The nanobody covers a mostly helical face of a DUF982 domain-containing protein from Shinella, where hydrophobic side chains lie among polar and charged ones, and extends onto the neighbouring loops and a strand. All structures and binding changes described here come from computational prediction, not from measurement.

Target: MPTTHWNRKLGILLPGALRPRFIEDIGNAMYVLAELWPVTYGKAYQRALAFCARALEGRGSAVRARLAFIAAAREARVQIVS

Starting nanobody: QVQLQESGGGLVQAGGSLRLSCAAAGRTDSIDIMGWFRQAPGKEREFVGTMSWGGGRTYYADSVKGRFIISRDNAKNTVYLQMNSLKPEDTAVYYCAAFVLDEERERFYLYWGQGTQVTVSS

This is the structural model for those sequences.
Amino acid sequence: MPTTHWNRKLGILLPGALRPRFIEDIGNAMYVLAELWPVTYGKAYQRALAFCARALEGRGSAVRARLAFIAAAREARVQIVS
Amino acid sequence: QVQLQESGGGLVQAGGSLRLSCAAAGRTDSIDIMGWFRQAPGKEREFVGTMSWGGGRTYYADSVKGRFIISRDNAKNTVYLQMNSLKPEDTAVYYCAAFVLDEERERFYLYWGQGTQVTVSS
């Protein structure tokens, strides 16, 4: 099966949120980046969008998209939890 | 700019089927991915599935995989969500989304429809 699913869910704590949001598919990752992210700029942010889009287009990997998402979280100072 | 209009929602008994439509208008040639999302009352909007515009490749959330099918009309800028074996937990407002990645401008555009209500009774 082509995979847009992450084997381990990724928890993030968005600014102002009281509870973590857990993400295990790339569609939700793109929604979070597009609608809930604290910034709309940054090299890692743009890579995360591109890698997520490529994975959904069948031209990338879920692993690379997950790593790019993590880099975007570090760039934006969005806390990663487990 | 992209405009999206969903239709086809309604009330259906558990086990039943519905087909949602999403008509895209405007700069539809710029769309990279079409998606379906849903939001139940008091809950966060969640991913349902996507279709890549160029290759027609589809991906689904685990909760709907095997039950929902995304398709499109080759002659129209319309994408469909065929929902089979519906369950009460599928009750939500369903939103169509268009993802446009403009790498040259370093911008990502996400356009939403207005939503269509799907209610699944037990």

Residues are numbered sequentially along each chain, not by an antibody scheme. Mutations are always in the binder, and each variant is built on and compared with the current lead, initially the starting nanobody.

Tyr59→Leu/Glu106→Arg/Leu110→Phe performs about the same as the starting nanobody in silico. In CDR2, leucine keeps the tyrosine's contacts with the target's Thr4 and Leu56. In CDR3, Arg106 loses the backbone hydrogen bond to target Gln46, while Phe110 keeps target Ala34 and trades Glu35 for Met30 and Leu49. Gains and losses may cancel, and none of the mutations is kept.

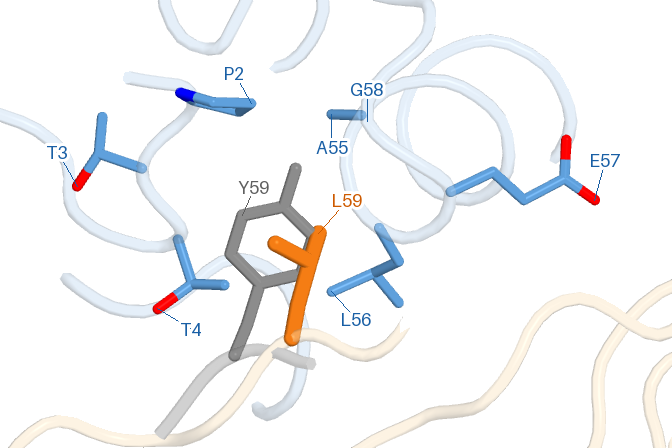
Tyr59→Leu near target Thr4 and Leu56, with the old side chain in gray, the new one in orange and target residues in blue. Only one of the repeated predictions is pictured each time, with dashes for its possible hydrogen bonds; only those that persist from model to model count as bonds in the text.

Thr50→Val/Tyr59→His is a poorer predicted binder. Both positions are in CDR2, where Thr50 only grazes the target's Leu56 and Tyr59 rests on Thr4 and Leu56. The variant cannot be placed reliably on the target, so the cause is unclear.

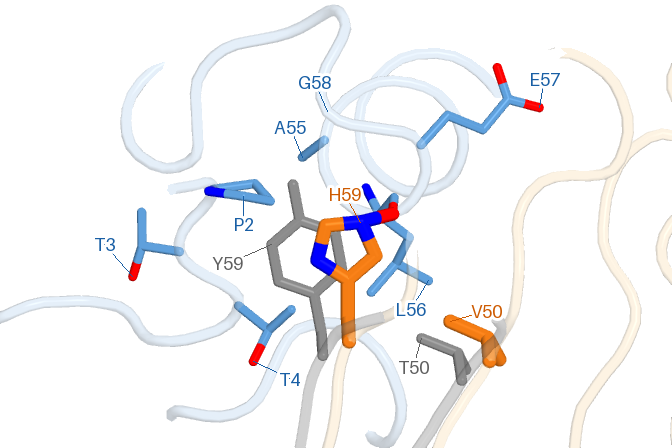
Thr50→Val/Tyr59→His, with target Thr4 and Ala55 to Gly58.

Thr50→Asn/Phe108→Tyr underperforms in silico. Phe108, in CDR3, normally lies against the target's Met30 and Leu49, a hydrophobic patch that may accommodate a hydroxyl poorly. The modelled binding mode is uncertain, however, and either mutation could be responsible.

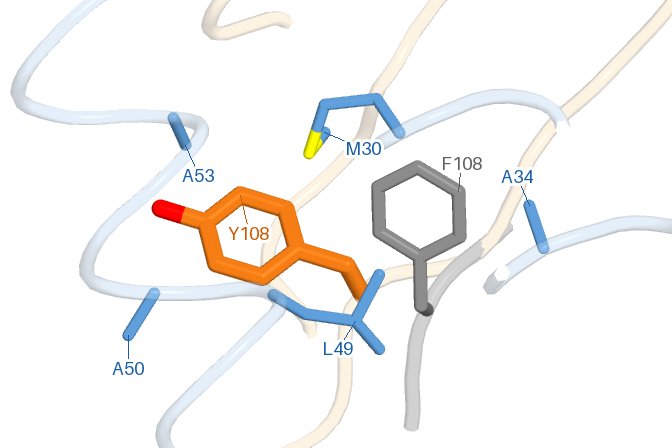
Phe108→Tyr, with target Met30, Ala34 and Leu49.

Tyr59→Phe leaves predicted binding essentially unchanged and is not kept. The ring still covers the target's Thr4 and Leu56 and also reaches Gly58, suggesting that the hydroxyl contributes little in this background.

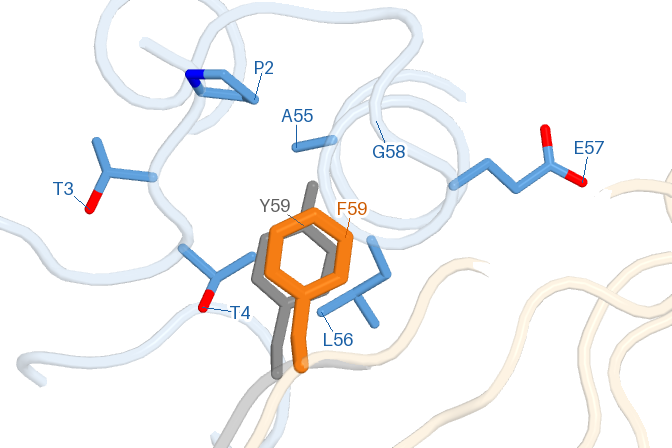
Tyr59→Phe beside target Thr4, Leu56 and Gly58.

Ile33→His is predicted to destabilize the complex. This CDR1 isoleucine sits against the target's Ala53, Leu56 and Glu57. A flat, polar imidazole is plausibly a poor substitute for a branched aliphatic group there, although the variant's placement is too uncertain to confirm it.

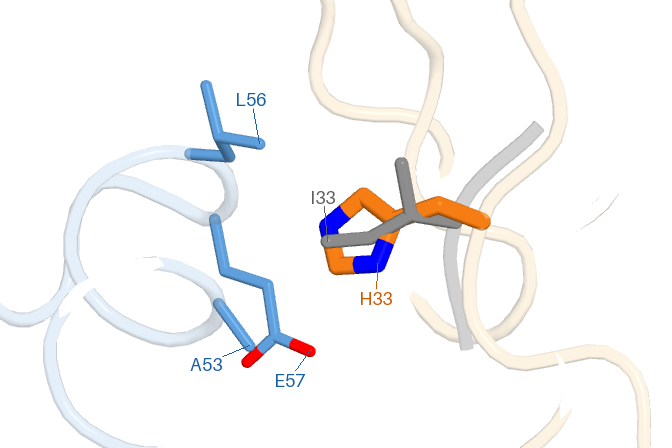
Ile33→His, with target Ala53, Leu56 and Glu57.

Glu106→Arg/Leu110→Ala outperforms the starting nanobody in silico and becomes the current lead. Arg106 retains both the packing and the backbone hydrogen bond with the target's Gln46, while Ala110 largely withdraws from Ala34 and Glu35. The contacts do not explain the gain or divide it between the mutations, but a large side chain at binder position 110 appears dispensable.

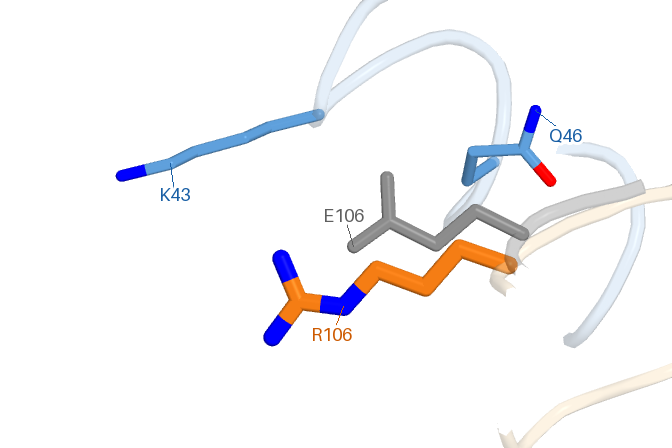
Glu106→Arg near target Lys43 and Gln46.

Phe108→Tyr, now on its own, is a poorer predicted binder than the current lead. The ring keeps the target's Leu49 but leaves Met30 and Ala34 for Ala50 and Ala53, and the residue gains a backbone hydrogen bond to Gln46. Elsewhere in CDR3, Arg107 picks up contacts, but Glu103 loses its salt bridge to target Arg54 and Leu101 comes off target Ala50. The hydroxyl seems to displace the ring from its hydrophobic seat and disturb the loop.

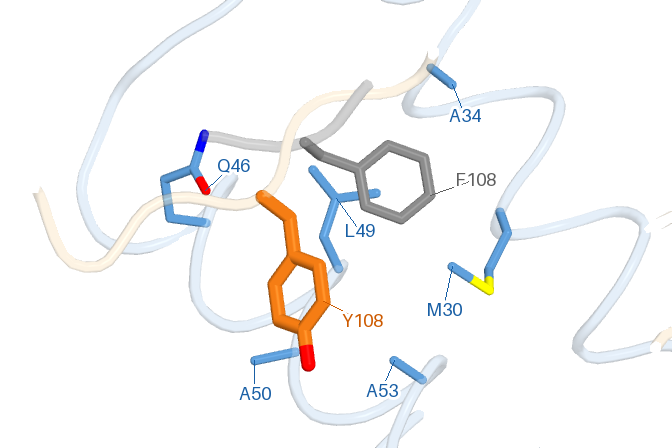
Phe108→Tyr among target Met30, Ala34, Gln46, Leu49, Ala50 and Ala53.

Tyr59→Leu/Phe108→Leu is predicted to destabilize the complex severely. It removes the aromatic rings that cover the target's Thr4 and Leu56 on one side and Met30, Ala34 and Leu49 on the other, and no dependable arrangement of the complex emerges. Leu59 has already appeared in a neutral variant, which casts suspicion on Leu108 without isolating it.

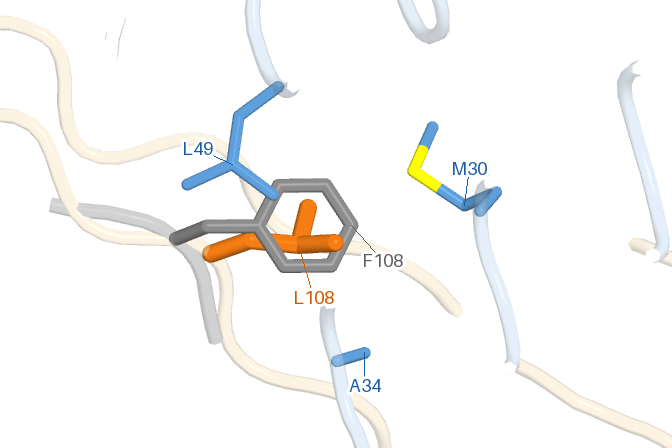
Phe108→Leu, with target Met30, Ala34 and Leu49.

Thr50→Leu/Tyr59→Leu underperforms the current lead in silico. Leu50 makes fuller contact with the target's Leu56 than threonine does, while Leu59 keeps Thr4 but shifts from Leu56 to Ile26. The binder's Ile33 also loses target Glu57, and its Leu101 loses target Ala50. Extra bulk at binder position 50 may displace its neighbours rather than fill a gap.

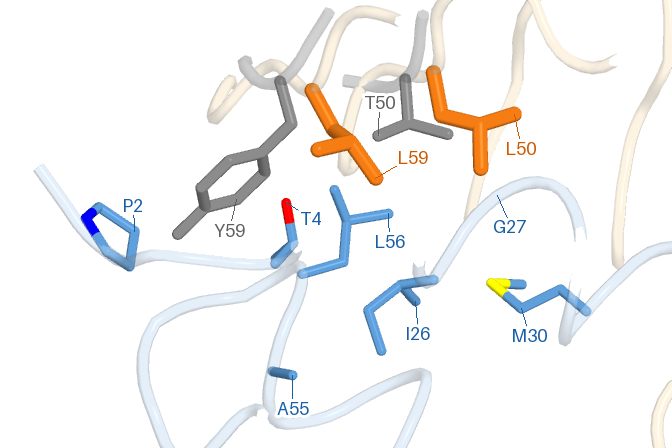
Thr50→Leu/Tyr59→Leu near target Thr4, Ile26 and Leu56.

Arg57→Tyr/Arg106→Lys/Arg107→Lys is a better predicted binder, and all three mutations carry forward. In CDR2, Arg57 touches the target's Gly58, whereas Tyr57 lies across both Glu57 and Gly58. Lys106 has a looser hold on target Gln46 than the arginine, and position 107 remains marginal. Framework Arg45 gains a backbone hydrogen bond to target Arg21. The tyrosine's broader coverage is a plausible source of the gain, though it is not tested alone.

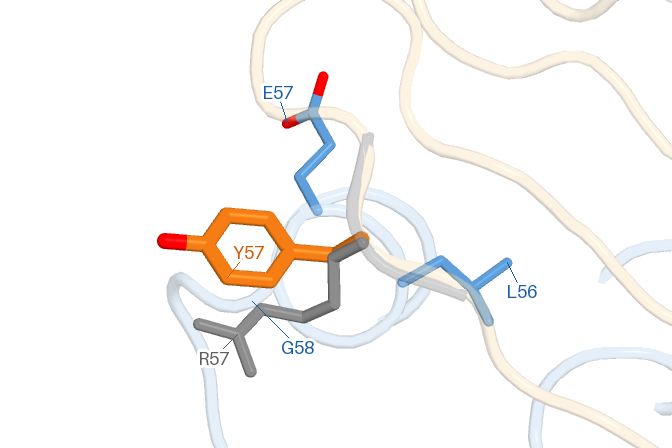
Arg57→Tyr over target Leu56, Glu57 and Gly58.

Thr50→Ser is predicted to stabilize the complex and joins the current lead. Both residues merely brush the target's Leu56, so the contacts offer no explanation. Dropping a methyl group may ease crowding, which would fit the poorer results of the variants carrying valine, asparagine or leucine here.

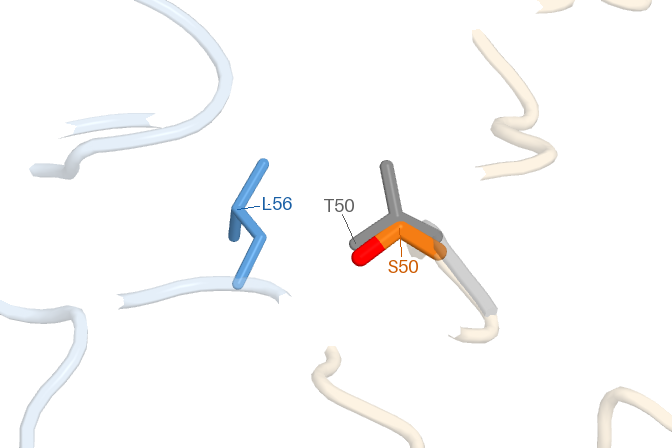
Thr50→Ser beside target Leu56.

Lys106→Arg makes no appreciable difference in silico, so lysine stays. In the model of the current lead, Lys106 now rests against the target's Gln46, while arginine makes only glancing contact. Either long, basic side chain seems acceptable.

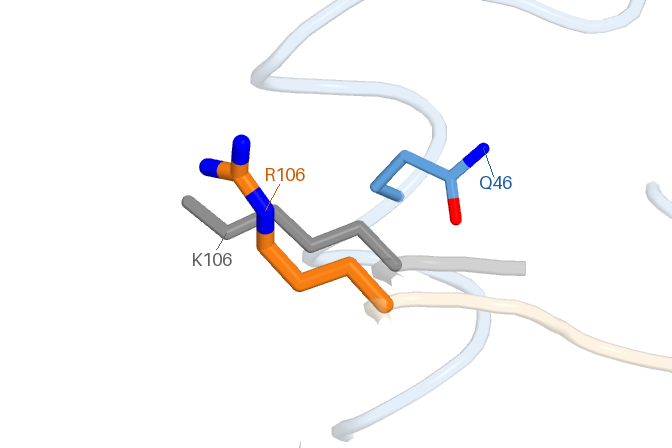
Lys106→Arg next to target Gln46.

With Phe99→Met, the nanobody is a poorer predicted binder. This CDR3 position still contacts the target's Met30, but binder Phe37 loses target Gly27, and binder Asp62 loses a hydrogen bond to target His5. A rigid ring may brace the surrounding interface better than a flexible thioether chain.

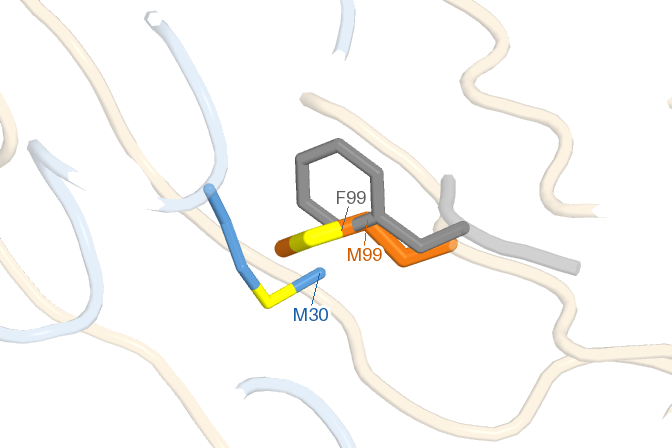
Phe99→Met against target Met30.

Tyr59→Asn/Phe108→Val underperforms in silico. Asn59 keeps the packing on the target's Thr4 and Leu56 and hydrogen bonds to Thr4 and the Leu56 backbone, replacing the bond that Tyr59 makes to the Ala55 backbone in the current lead. Val108 still reaches target Met30 and Leu49 but loses Ala34. Since other replacements of Phe108 also fare poorly, the missing ring is the likelier cause.

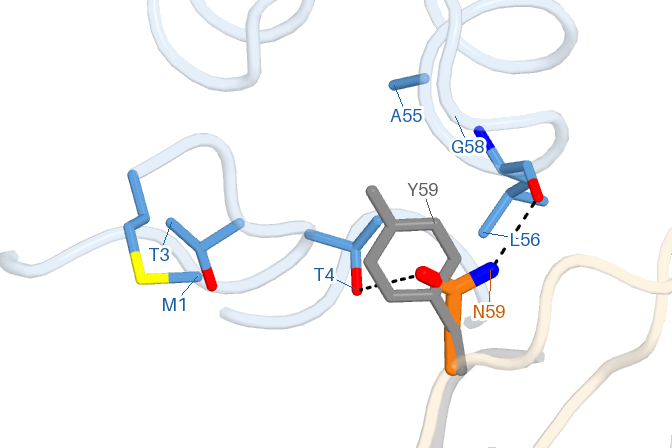
Tyr59→Asn near target Thr4, Ala55 and Leu56.

Ser52→Gly performs on a par with the current lead in silico and is not adopted. The CDR2 serine lies against the target's Glu57, while glycine hardly reaches Glu57 or Leu56. That side-chain contact apparently matters little.

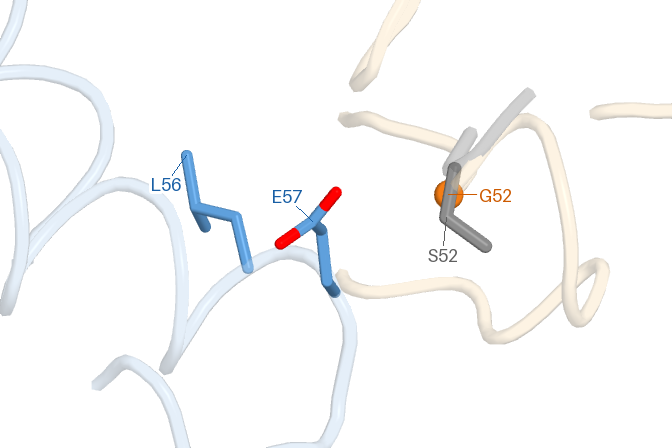
Ser52→Gly, with target Leu56 and Glu57.

Asp32→Asn/Tyr59→Asn outperforms the current lead in silico, and both mutations are kept. Asp32, in CDR1, places a negative charge near the target's Glu57, and the neutral amide removes that likely repulsion while making little contact itself. Asn59 again swaps the hydrogen bond to the target's Ala55 backbone for bonds to Thr4 and the Leu56 backbone, this time with binder Phe108 intact. Both changes are chemically favorable, but their separate contributions are unknown.

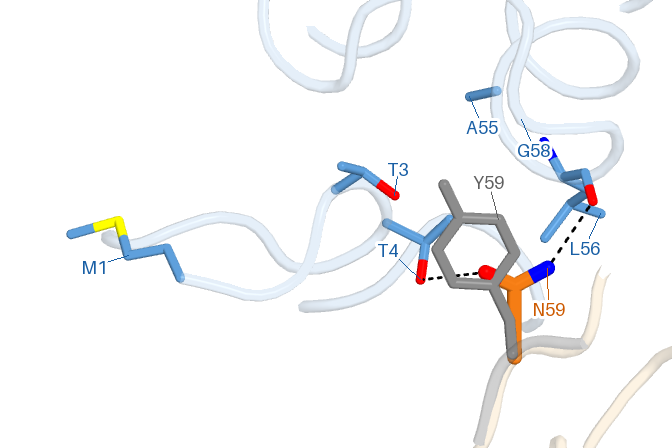
Tyr59→Asn beside target Thr3, Thr4, Ala55 and Leu56.

This last variant is the best overall, a far better predicted binder than the starting nanobody, with a confidently modelled interface. Relative to the start, it carries Asp32→Asn/Thr50→Ser/Arg57→Tyr/Tyr59→Asn/Glu106→Lys/Arg107→Lys/Leu110→Ala.

Final nanobody: QVQLQESGGGLVQAGGSLRLSCAAAGRTDSINIMGWFRQAPGKEREFVGSMSWGGGYTNYADSVKGRFIISRDNAKNTVYLQMNSLKPEDTAVYYCAAFVLDEERKKFYAYWGQGTQVTVSS

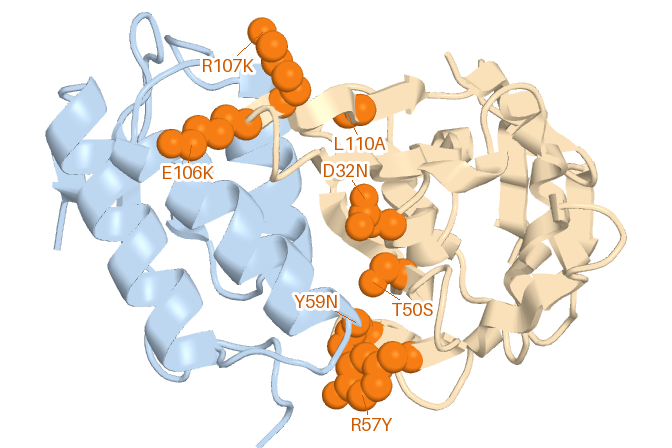
The final complex, with the target in pale blue, the binder in pale orange and side chains that differ from the start as orange spheres.

Against this target, the predictions favor hydrophobic cover of the helical face: binder Phe108 on Met30, Ala34 and Leu49, Phe99 on Met30, and Ile33 on Ala53, Leu56 and Glu57. The framework supports this with Phe37, Arg45 and Trp112 on target Tyr31, Phe47 on target Gly27 and Asn28, and Glu44 paired with target Arg21, though these positions are not varied. In CDR3, Glu103, also unvaried, forms salt bridges with target Arg54 and Arg59.

Around that core, the models favor a small serine at binder position 50 and accept lysine or arginine at 106. As parts of combinations, they also favor neutral Asn32 near target Glu57, alanine at 110, and hydrogen-bonding side chains facing the target's N-terminal loop, with Tyr57 reaching Thr3 and Asn59 reaching Thr4. They argue against adding a hydroxyl to Phe108, giving up the ring at 99 or putting histidine at 33 and, less directly, against an aliphatic residue at 108, bulk at 50 or an acidic side chain beside the target's Glu57.